The target is a PadR-like family transcriptional regulator.

Target sequence: MSLKHALLGFLNYGSMSGYDLKQCFDQSIQHFWSANLSQIYPTLSQLEEEGLLTMEVAYQEDRPNRKVYHITEAGRAELRRWLREPMETPPQRQPFLVKVFFGGNIAKEDLLAQLRCQLSLHKEQVSAYQGPVRKVLQQYIEATGLAQEGLFWGLTLEAGIKQKKAWIEWLEEAIVKIESLDMPVTKD

Starting minibinder sequence: SKLTEDEFKEQLKEIIEEGEKAEDKQPYIDAALALLKRFNKEHPGDEEASDLGIRGGFRLFLLVR

Backbone model:
């Protein structure tokens, strides 16, 4: 359901191809919702079947033809209805926490290697969002005066940054605690 | 004379397409921001121009790593 409404959200501001929509996901909401083309295209087909968007073929001279999707008034109404509806906190799956929960079943140094790898990945992600993405968002707001949309986009970016920083803090604490444990050096 | 909606859409499209091919993205980011700024300034209070500026924002981030 959320993929359907994210697609309607992007299309509410203008018509796009499925490839353009994939790039919007990768550059704007990937930190809290990821989607690939194998999920995007069937969802667009379903939305068209429901009358929430239409599709046309855009012919291009030096590139493959593109399917361009247009939100309908019914699609806009569905987006607004969903935005007003209360939602529950969704169930979460955290495979890395399962590794930590059962981490006593492997050698201490193998567990520490997993934790350090995750720490490095989260630090890289935070650096990308705190640097170039945040800078360009601020410049966009200044250039356009679109402070309200910039505020909403900024709120989700900062939520993502805060979530990654919380993981970093926890990982650093976990590494310290595990380094101090008296565990077997190797396990089979 | 004012930048029309069609001129804005075409010029932004060209900037983004050329920027996607380029190794150094920064000149294209700067050009897109300048175009967005000009268009917004020339069309104050225009709801349709605001929607085009929002769409331009989505496309601008294609150039940011």
């Amino acid at each position: 359901m959320s993929l359907k409404h994210a697609l309607l959200g992007f299309l509410n501001y203008g018509s796009m191809s499925g490839y353009d929509l994939k790039q919007c996901f990768d550059q704007s909401i990937q930190h809290f919702w990821s989607a690939n083309l194998s999920q995007i295209y069937p969802t667009l087909s379903q939305l068209e079947e429901e009358g929430l968007l239409t599709m046309e073929v855009a012919y291009q001279e030096d590139r493959p033809n593109r399917k361009v999707y247009h939100i309908t008034e019914a699609g806009r109404a569905e987006l607004r209805r969903w935005l007003r509806e209360p939602m529950e906190t969704p169930p979460q799956r955290q495979p890395f926490l399962v590794k930590v929960f059962f981490g006593g079943n492997i050698a201490k140094e193998d567990l520490l290697a997993q934790l350090r790898c995750q720490l490095s990945l989260h630090k890289e992600q935070v650096s990308a969002y705190q640097g170039p993405v945040r800078k360009v968002l601020q410049q966009y707001i200044e250039a356009t005066g679109l402070a309200q949309e910039g505020l909403f986009w900024g709120l989700t970016l900062e939520a993502g940054i805060k979530q990654k920083k919380a993981w970093i803090e926890w990982l650093e604490e976990a590494i310290v605690k595990i380094e101090s444990l008296d565990m077997p050096v190797t396990k089979d | 004379s004012k930048l029309t909606e069609d001129e804005f859409k075409e010029q932004l499209k060209e900037i983004i397409e050329e920027g996607e091919k380029a190794e150094d993205k920064q000149p294209y980011i700067d050009a897109a921001l300048a175009l967005l700024k000009r268009f917004n300034k020339e069309h104050p209070g225009d709801e349709e121009a605001s929607d085009l500026g929002i769409r331009g924002g989505f496309r601008l981030f294609l150039l940011v790593r």

All structures and binding outcomes described here are computed predictions, not measurements.

## Trial 1: E17D

Problem: Does the replacement E17D in the binder weaken its predicted interaction with the target?

Solution: No, the modelled interaction is essentially unaffected. E17, in the binder's first helix, forms a salt bridge with target R63. Aspartate keeps the charge but is one carbon shorter, and it makes no lasting target contact. The salt bridge therefore seems to contribute little. The starting design remains the running best.

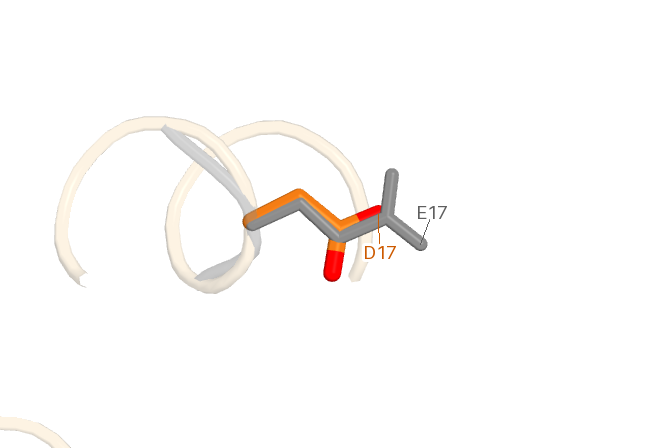
E17D, with the old binder laid onto the new pose, the old side chain gray and the new one orange; target residues, blue in other close-ups, are too distant to be drawn. The close-ups each come from a single predicted structure, whose polar contacts are dashed; only those that persist from model to model count as bonds in the text.

## Trial 2: G53Q

Problem: The claim is that the G53Q variant is a better predicted binder than the running best. Agree or disagree?

Solution: Agree, it is predicted to bind better. G53, in the binder's third helix, hydrogen-bonds through its backbone to target Y140. Glutamine keeps that bond and adds a side chain that rests against target T144, while binder F61 gains contact with target W153. The extra packing may help, as may glutamine's greater tendency to form helices. G53Q is carried forward.

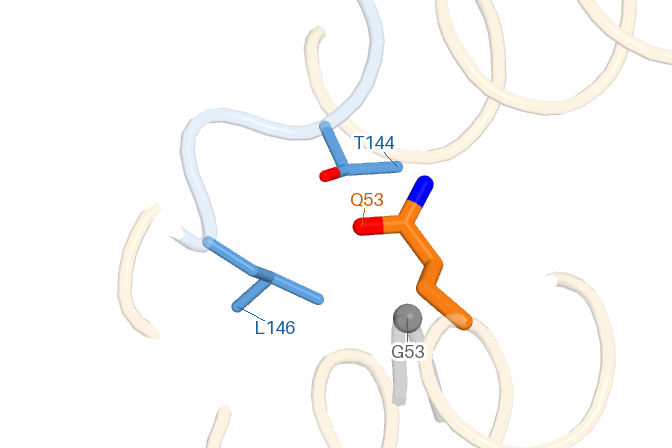
G53Q beside target T144 and L146.

## Trial 3: I54L

Problem: Could I54L give the binder a tighter predicted hold on the target?

Solution: No, the computed hold is looser. I54, in the binder's third helix, lies against target Y13 and E149. Leucine keeps both and also reaches target L146 and W153, so the contacts alone do not explain the loss. Isoleucine, which branches nearer the backbone, may simply fit better. The running best keeps I54.

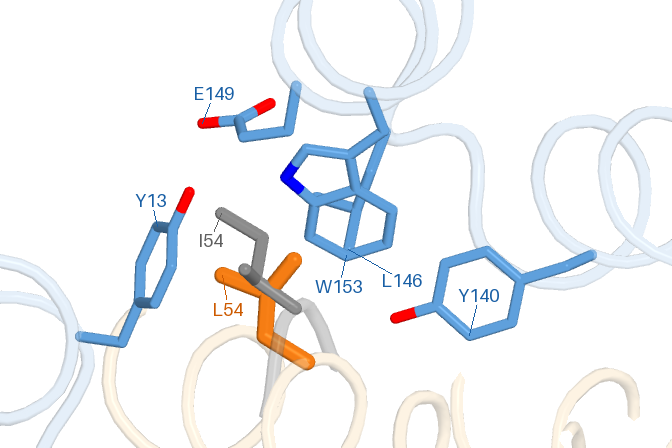
I54L among target Y13, Y140, L146, E149 and W153.

## Trial 4: F61S and V64P

Problem: True or false: F61S with V64P would cost the binder some of its predicted binding.

Solution: True, much of the predicted binding is lost. F61, in the binder's third helix, sits against a hydrophobic patch of target V133, V136, L137 and W153. V64, in the following loop, touches target P132, V133 and V136. The variant cannot be placed reliably on the target, so its contacts are unknown. Serine removes a large nonpolar ring and proline restricts the backbone, and either could be responsible. Neither is kept.

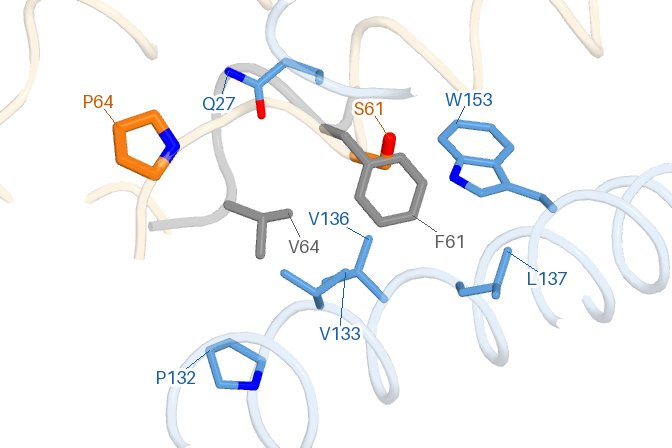
F61S and V64P, laid onto the earlier design's pose, near target P132, V133, V136, L137 and W153.

## Trial 5: F61V

Problem: Is predicted binding to the target worse or better with F61V?

Solution: Far worse, in the model. Binder F61 reaches target V133, V136, L137 and W153, whereas valine only grazes target Q27. Being hydrophobic is apparently not enough here, and valine is probably too short to span the patch. F61 stays.

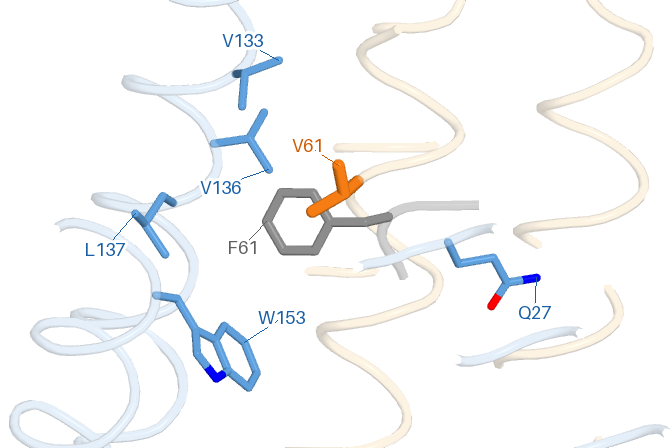
F61V with target Q27, V133, V136, L137 and W153.

## Trial 6: S1H and F61Q

Problem: Do S1H and F61Q together weaken the modelled interaction?

Solution: Yes, they are predicted to weaken it. Binder position 1 has no stable target contact as either serine or histidine. At position 61, glutamine gives up the hydrophobic patch and lies against target Q27. Trading the ring for a polar amide is the likelier cause, although neither replacement is tested alone. Both are dropped.

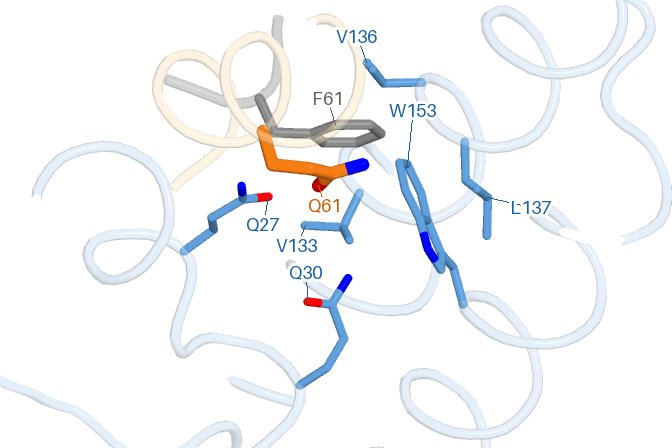
F61Q with target Q27, Q30, V133, V136, L137 and W153.

## Trial 7: L33H and F61Y

Problem: The claim is that the variant with L33H and F61Y is a better predicted binder than the running best. Agree or disagree?

Solution: Disagree; it is expected to bind far worse. L33, in the binder's second helix, leans on target Q139 and Y140, while F61 covers the hydrophobic patch. No dependable bound arrangement emerges for the variant. Both replacements bring polar atoms to nonpolar side-chain positions, which may be costly, but their effects cannot be separated. The running best is unchanged.

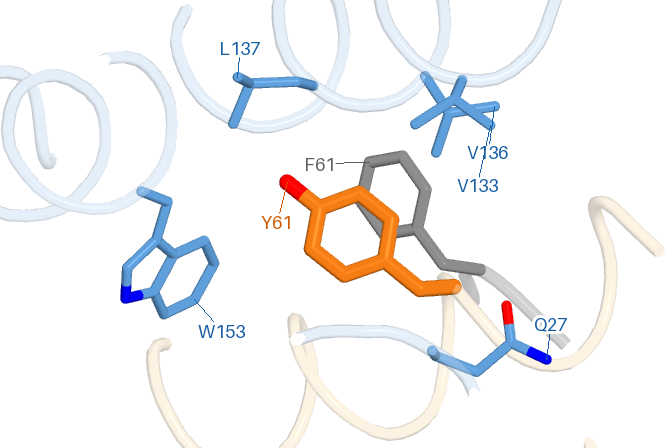
F61Y with target Q27, V133, V136, L137 and W153.

## Trial 8: R59A

Problem: Could R59A give the binder a tighter modelled hold?

Solution: No, the predicted hold stays similar. R59, in the binder's third helix, forms a salt bridge with target D20. Alanine loses it and only brushes target Q27, while binder N40 gains a hydrogen bond to the backbone of target A143. Either the salt bridge is worth little or the new bond offsets its loss. R59A is not carried forward.

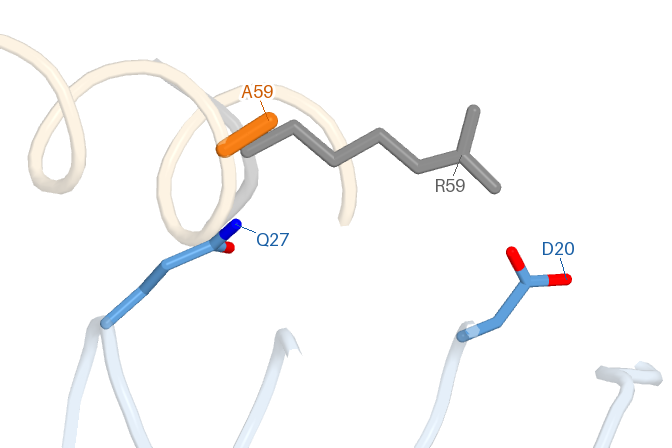
R59A near target D20 and Q27.

## Trial 9: D51K and L62R

Problem: True or false: D51K with L62R would cost the binder some of its computed binding.

Solution: False; it gains predicted binding. Both positions are in the binder's third helix. Residue 51 touches target Y13 before and after its charge is reversed. L62 contacts target Q27, and arginine keeps that contact while also meeting target Q23 and hydrogen-bonding to it. Binder F61, meanwhile, loses touch with target W153. A long polar side chain plausibly suits these two glutamines, but the gain belongs to the pair of replacements, and both enter the running best.

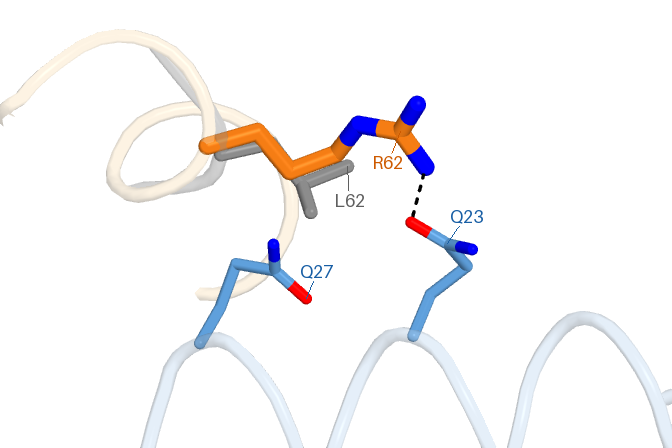
L62R beside target Q23 and Q27.

## Trial 10: F58W

Problem: Is modelled binding worse or better with F58W?

Solution: Far better, by prediction. F58, in the binder's third helix, nestles among target F10, Y13, C24, S28 and W153. Tryptophan exchanges the S28 contact for one with target M16 and keeps the rest. Binder F61 also gains contact with target Q27 and hydrogen-bonds through its backbone to target S28. The larger ring probably fills this aromatic and sulfur-containing pocket more fully, and may help the nearby backbone settle. F58W is carried forward.

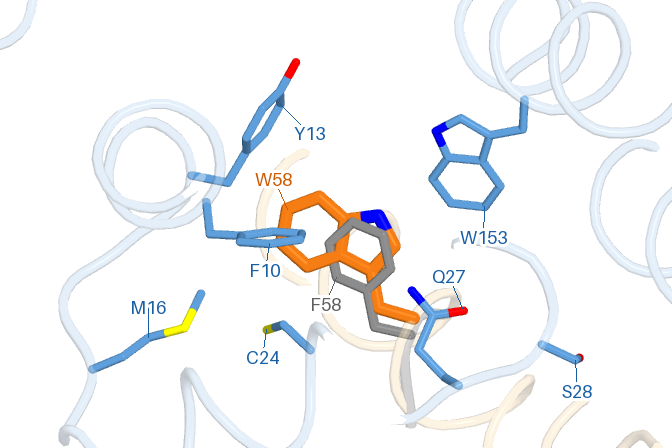
F58W among target F10, Y13, M16, C24, S28 and W153.

## Trial 11: Q53A and I54L

Problem: Do Q53A and I54L together weaken the predicted interaction?

Solution: Yes, they greatly weaken it in the model. Binder Q53 has a backbone hydrogen bond to target Y140 and rests on target T144, whereas alanine only skims those residues and target L146. Binder L54 keeps isoleucine's partners, target Y13, E149 and W153. Elsewhere, binder N40, W58 and F61 lose their links to target A143, C24 and Q27, respectively. I54L alone is unfavorable in trial 3, so the loss cannot be assigned wholly to Q53A. Neither is kept.

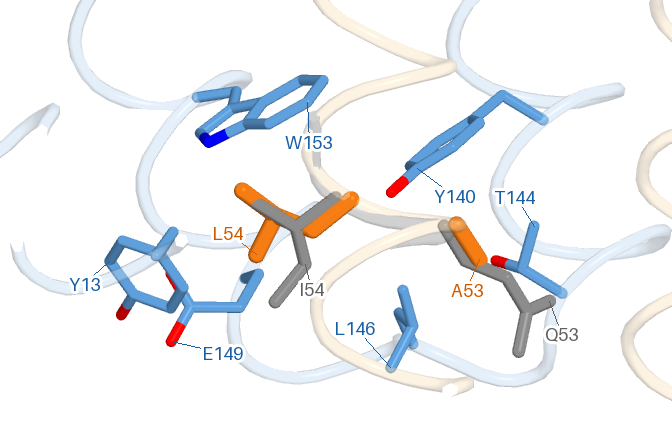
Q53A and I54L with target Y13, Y140, T144, L146, E149 and W153.

## Trial 12: R62Y

Problem: The claim is that the R62Y variant is a better predicted binder than the running best. Agree or disagree?

Solution: Disagree; its computed binding is far worse. In the running best, R62 hydrogen-bonds to the backbone of target Q23 and D26 and lies along target Q23 and Q27. Tyrosine retains only the Q27 contact. Binder R55 also parts from target G14 and S15, and binder W58 shifts from target M16 to S28. New contacts from binder F61 to target Y140 and W153 do not compensate. A rigid ring probably cannot reach the backbone oxygens as flexible arginine does. R62 stays.

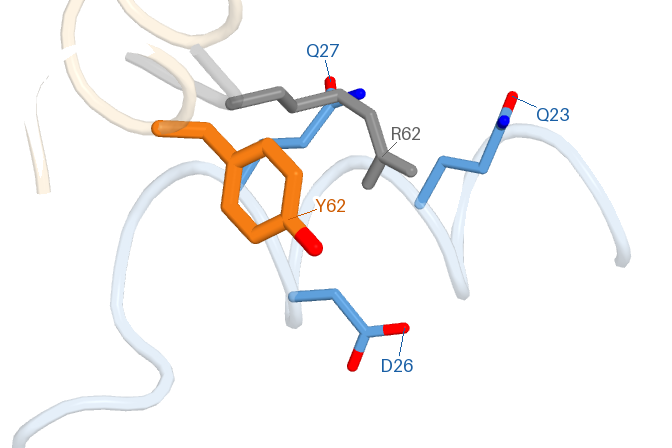
R62Y beside target Q23, D26 and Q27.

## Trial 13: I54N and F61L

Problem: Could I54N with F61L give the binder a tighter computed hold?

Solution: No, the predicted hold is much looser. At binder position 54, polar asparagine keeps target Y13 and E149 but loses W153. Binder F61 touches target Q27, I29, V133, V136 and L137 and hydrogen-bonds to S28, while leucine keeps only V136. Binder N40, R55 and L60 lose contacts too. Both replacements remove nonpolar surface, so both may contribute. Neither is carried forward.

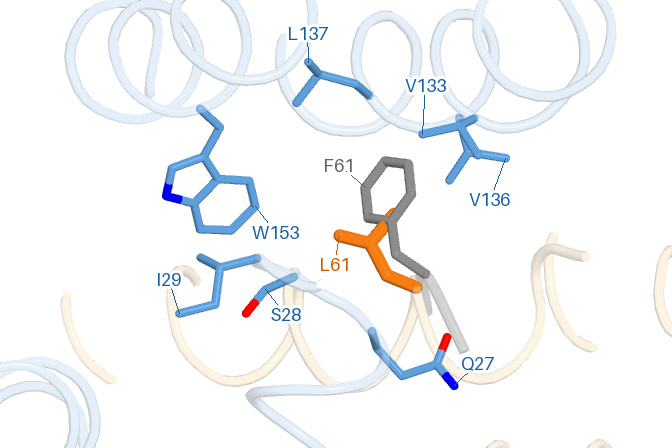
F61L, from the double replacement, with target Q27, S28, I29, V133, V136, L137 and W153.

## Trial 14: F61L

Problem: True or false: F61L alone would cost the binder some of its predicted binding.

Solution: True, the modelled loss is large. Leucine touches only target W153, giving up phenylalanine's packing and the backbone hydrogen bonds with target S28. Binder N40, W58 and R62 also lose interactions with target A143, M16 and Q23, respectively. F61L is thus enough for a large drop without I54N, which suggests that the broad, flat ring helps seat the whole helix. The running best keeps F61.

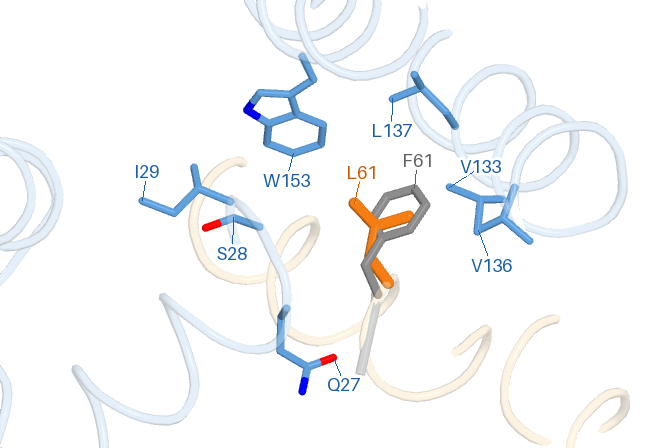
F61L alone, with target Q27, S28, I29, V133, V136, L137 and W153.

## Trial 15: K37H and R55L

Problem: Is computed binding worse or better with K37H and R55L?

Solution: It is predicted to be far worse. Position 37, in the binder's second helix, touches target A143 either way. R55, in the third helix, lies across target Y13, G14 and M16 and hydrogen-bonds to the backbone of target S15. Leucine, shorter and without a side-chain donor, keeps only Y13. Binder W58 and F61 also shift, losing target M16 and Q27 while gaining S28 and W153. The contacts point toward R55L, though it is not tested alone. Both replacements are dropped.

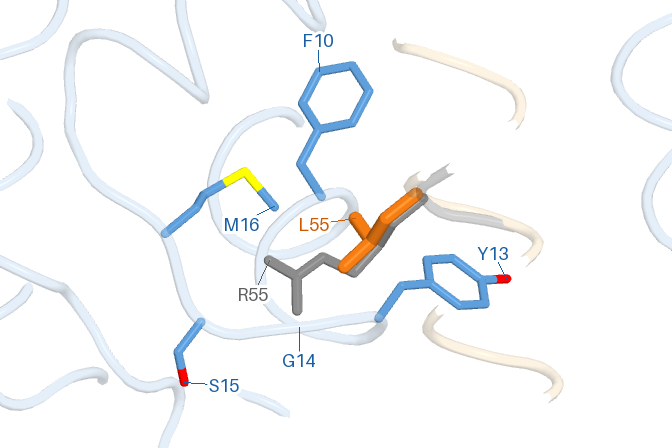
R55L beside target F10, Y13, G14, S15 and M16.

## Trial 16: R62W

Problem: Does R62W weaken the modelled interaction between binder and target?

Solution: Yes, the predicted interaction weakens sharply. Tryptophan rests against target D26 and Q27 but lacks arginine's hydrogen bonds to the target backbone. As with tyrosine, binder R55 lets go of target G14 and S15, and binder W58 loses target M16. The repeated pattern suggests that aromatic bulk cannot substitute for arginine's polar reach. R62 stays.

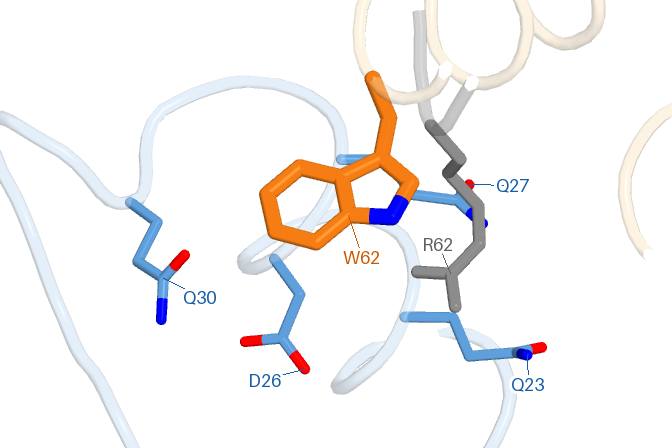
R62W near target Q23, D26, Q27 and Q30.

## Trial 17: S50L

Problem: The claim is that the S50L variant is a better predicted binder than the running best. Agree or disagree?

Solution: Disagree; the prediction is about equal. S50, in the binder's third helix, makes only glancing contact with target L146. Leucine meets that residue more fully, but this added hydrophobic contact appears to be worth little. S50L is not kept.

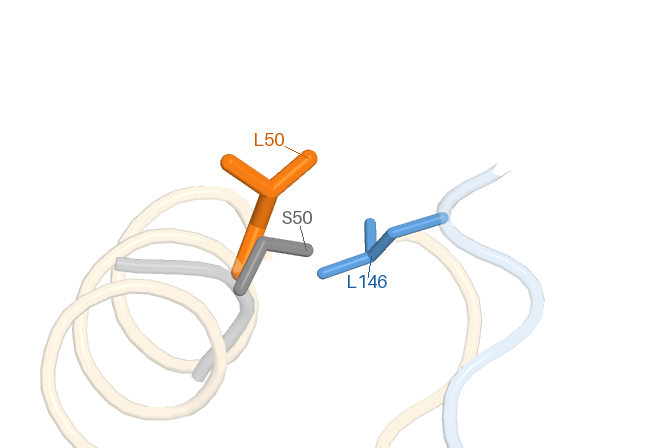
S50L beside target L146.

## The overall best design

The best design is the one from trial 10, carrying D51K, G53Q, F58W and L62R. It is predicted to bind far better than the start, and its interface is modelled with confidence.

Final sequence: SKLTEDEFKEQLKEIIEEGEKAEDKQPYIDAALALLKRFNKEHPGDEEASKLQIRGGWRLFRLVR

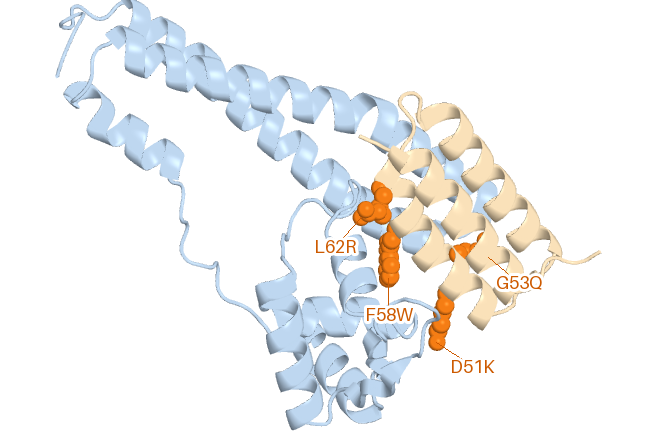
The whole final complex, with the target pale blue, the binder pale orange and the side chains that differ from the start as orange spheres.

## What this target wants from a binder

The predictions favor an interface built on two aromatic residues in the binder's third helix. Position 58 does better with tryptophan than with phenylalanine in the pocket of target F10, Y13, M16, C24 and W153. Position 61 favors phenylalanine against target V133, V136 and L137, and every variant that replaces it fares worse.

Around these, the predictions favor glutamine at binder position 53, beside target T144, and isoleucine at 54, against target Y13, E149 and W153. They also favor arginine at 62 and probably at 55, where long side chains donate hydrogen bonds to the target backbone. Binder L33, L36, K37, N40, L60 and V64 add contacts along the target from P132 to T144, though their individual worth, like that of binder K51, is untested.

The salt bridges from binder positions 17 and 59 appear dispensable, and leucine at 50 brings no clear gain. The predictions argue against smaller or more polar side chains at 61, aromatic rings at 62, and even the modest change to leucine at 54.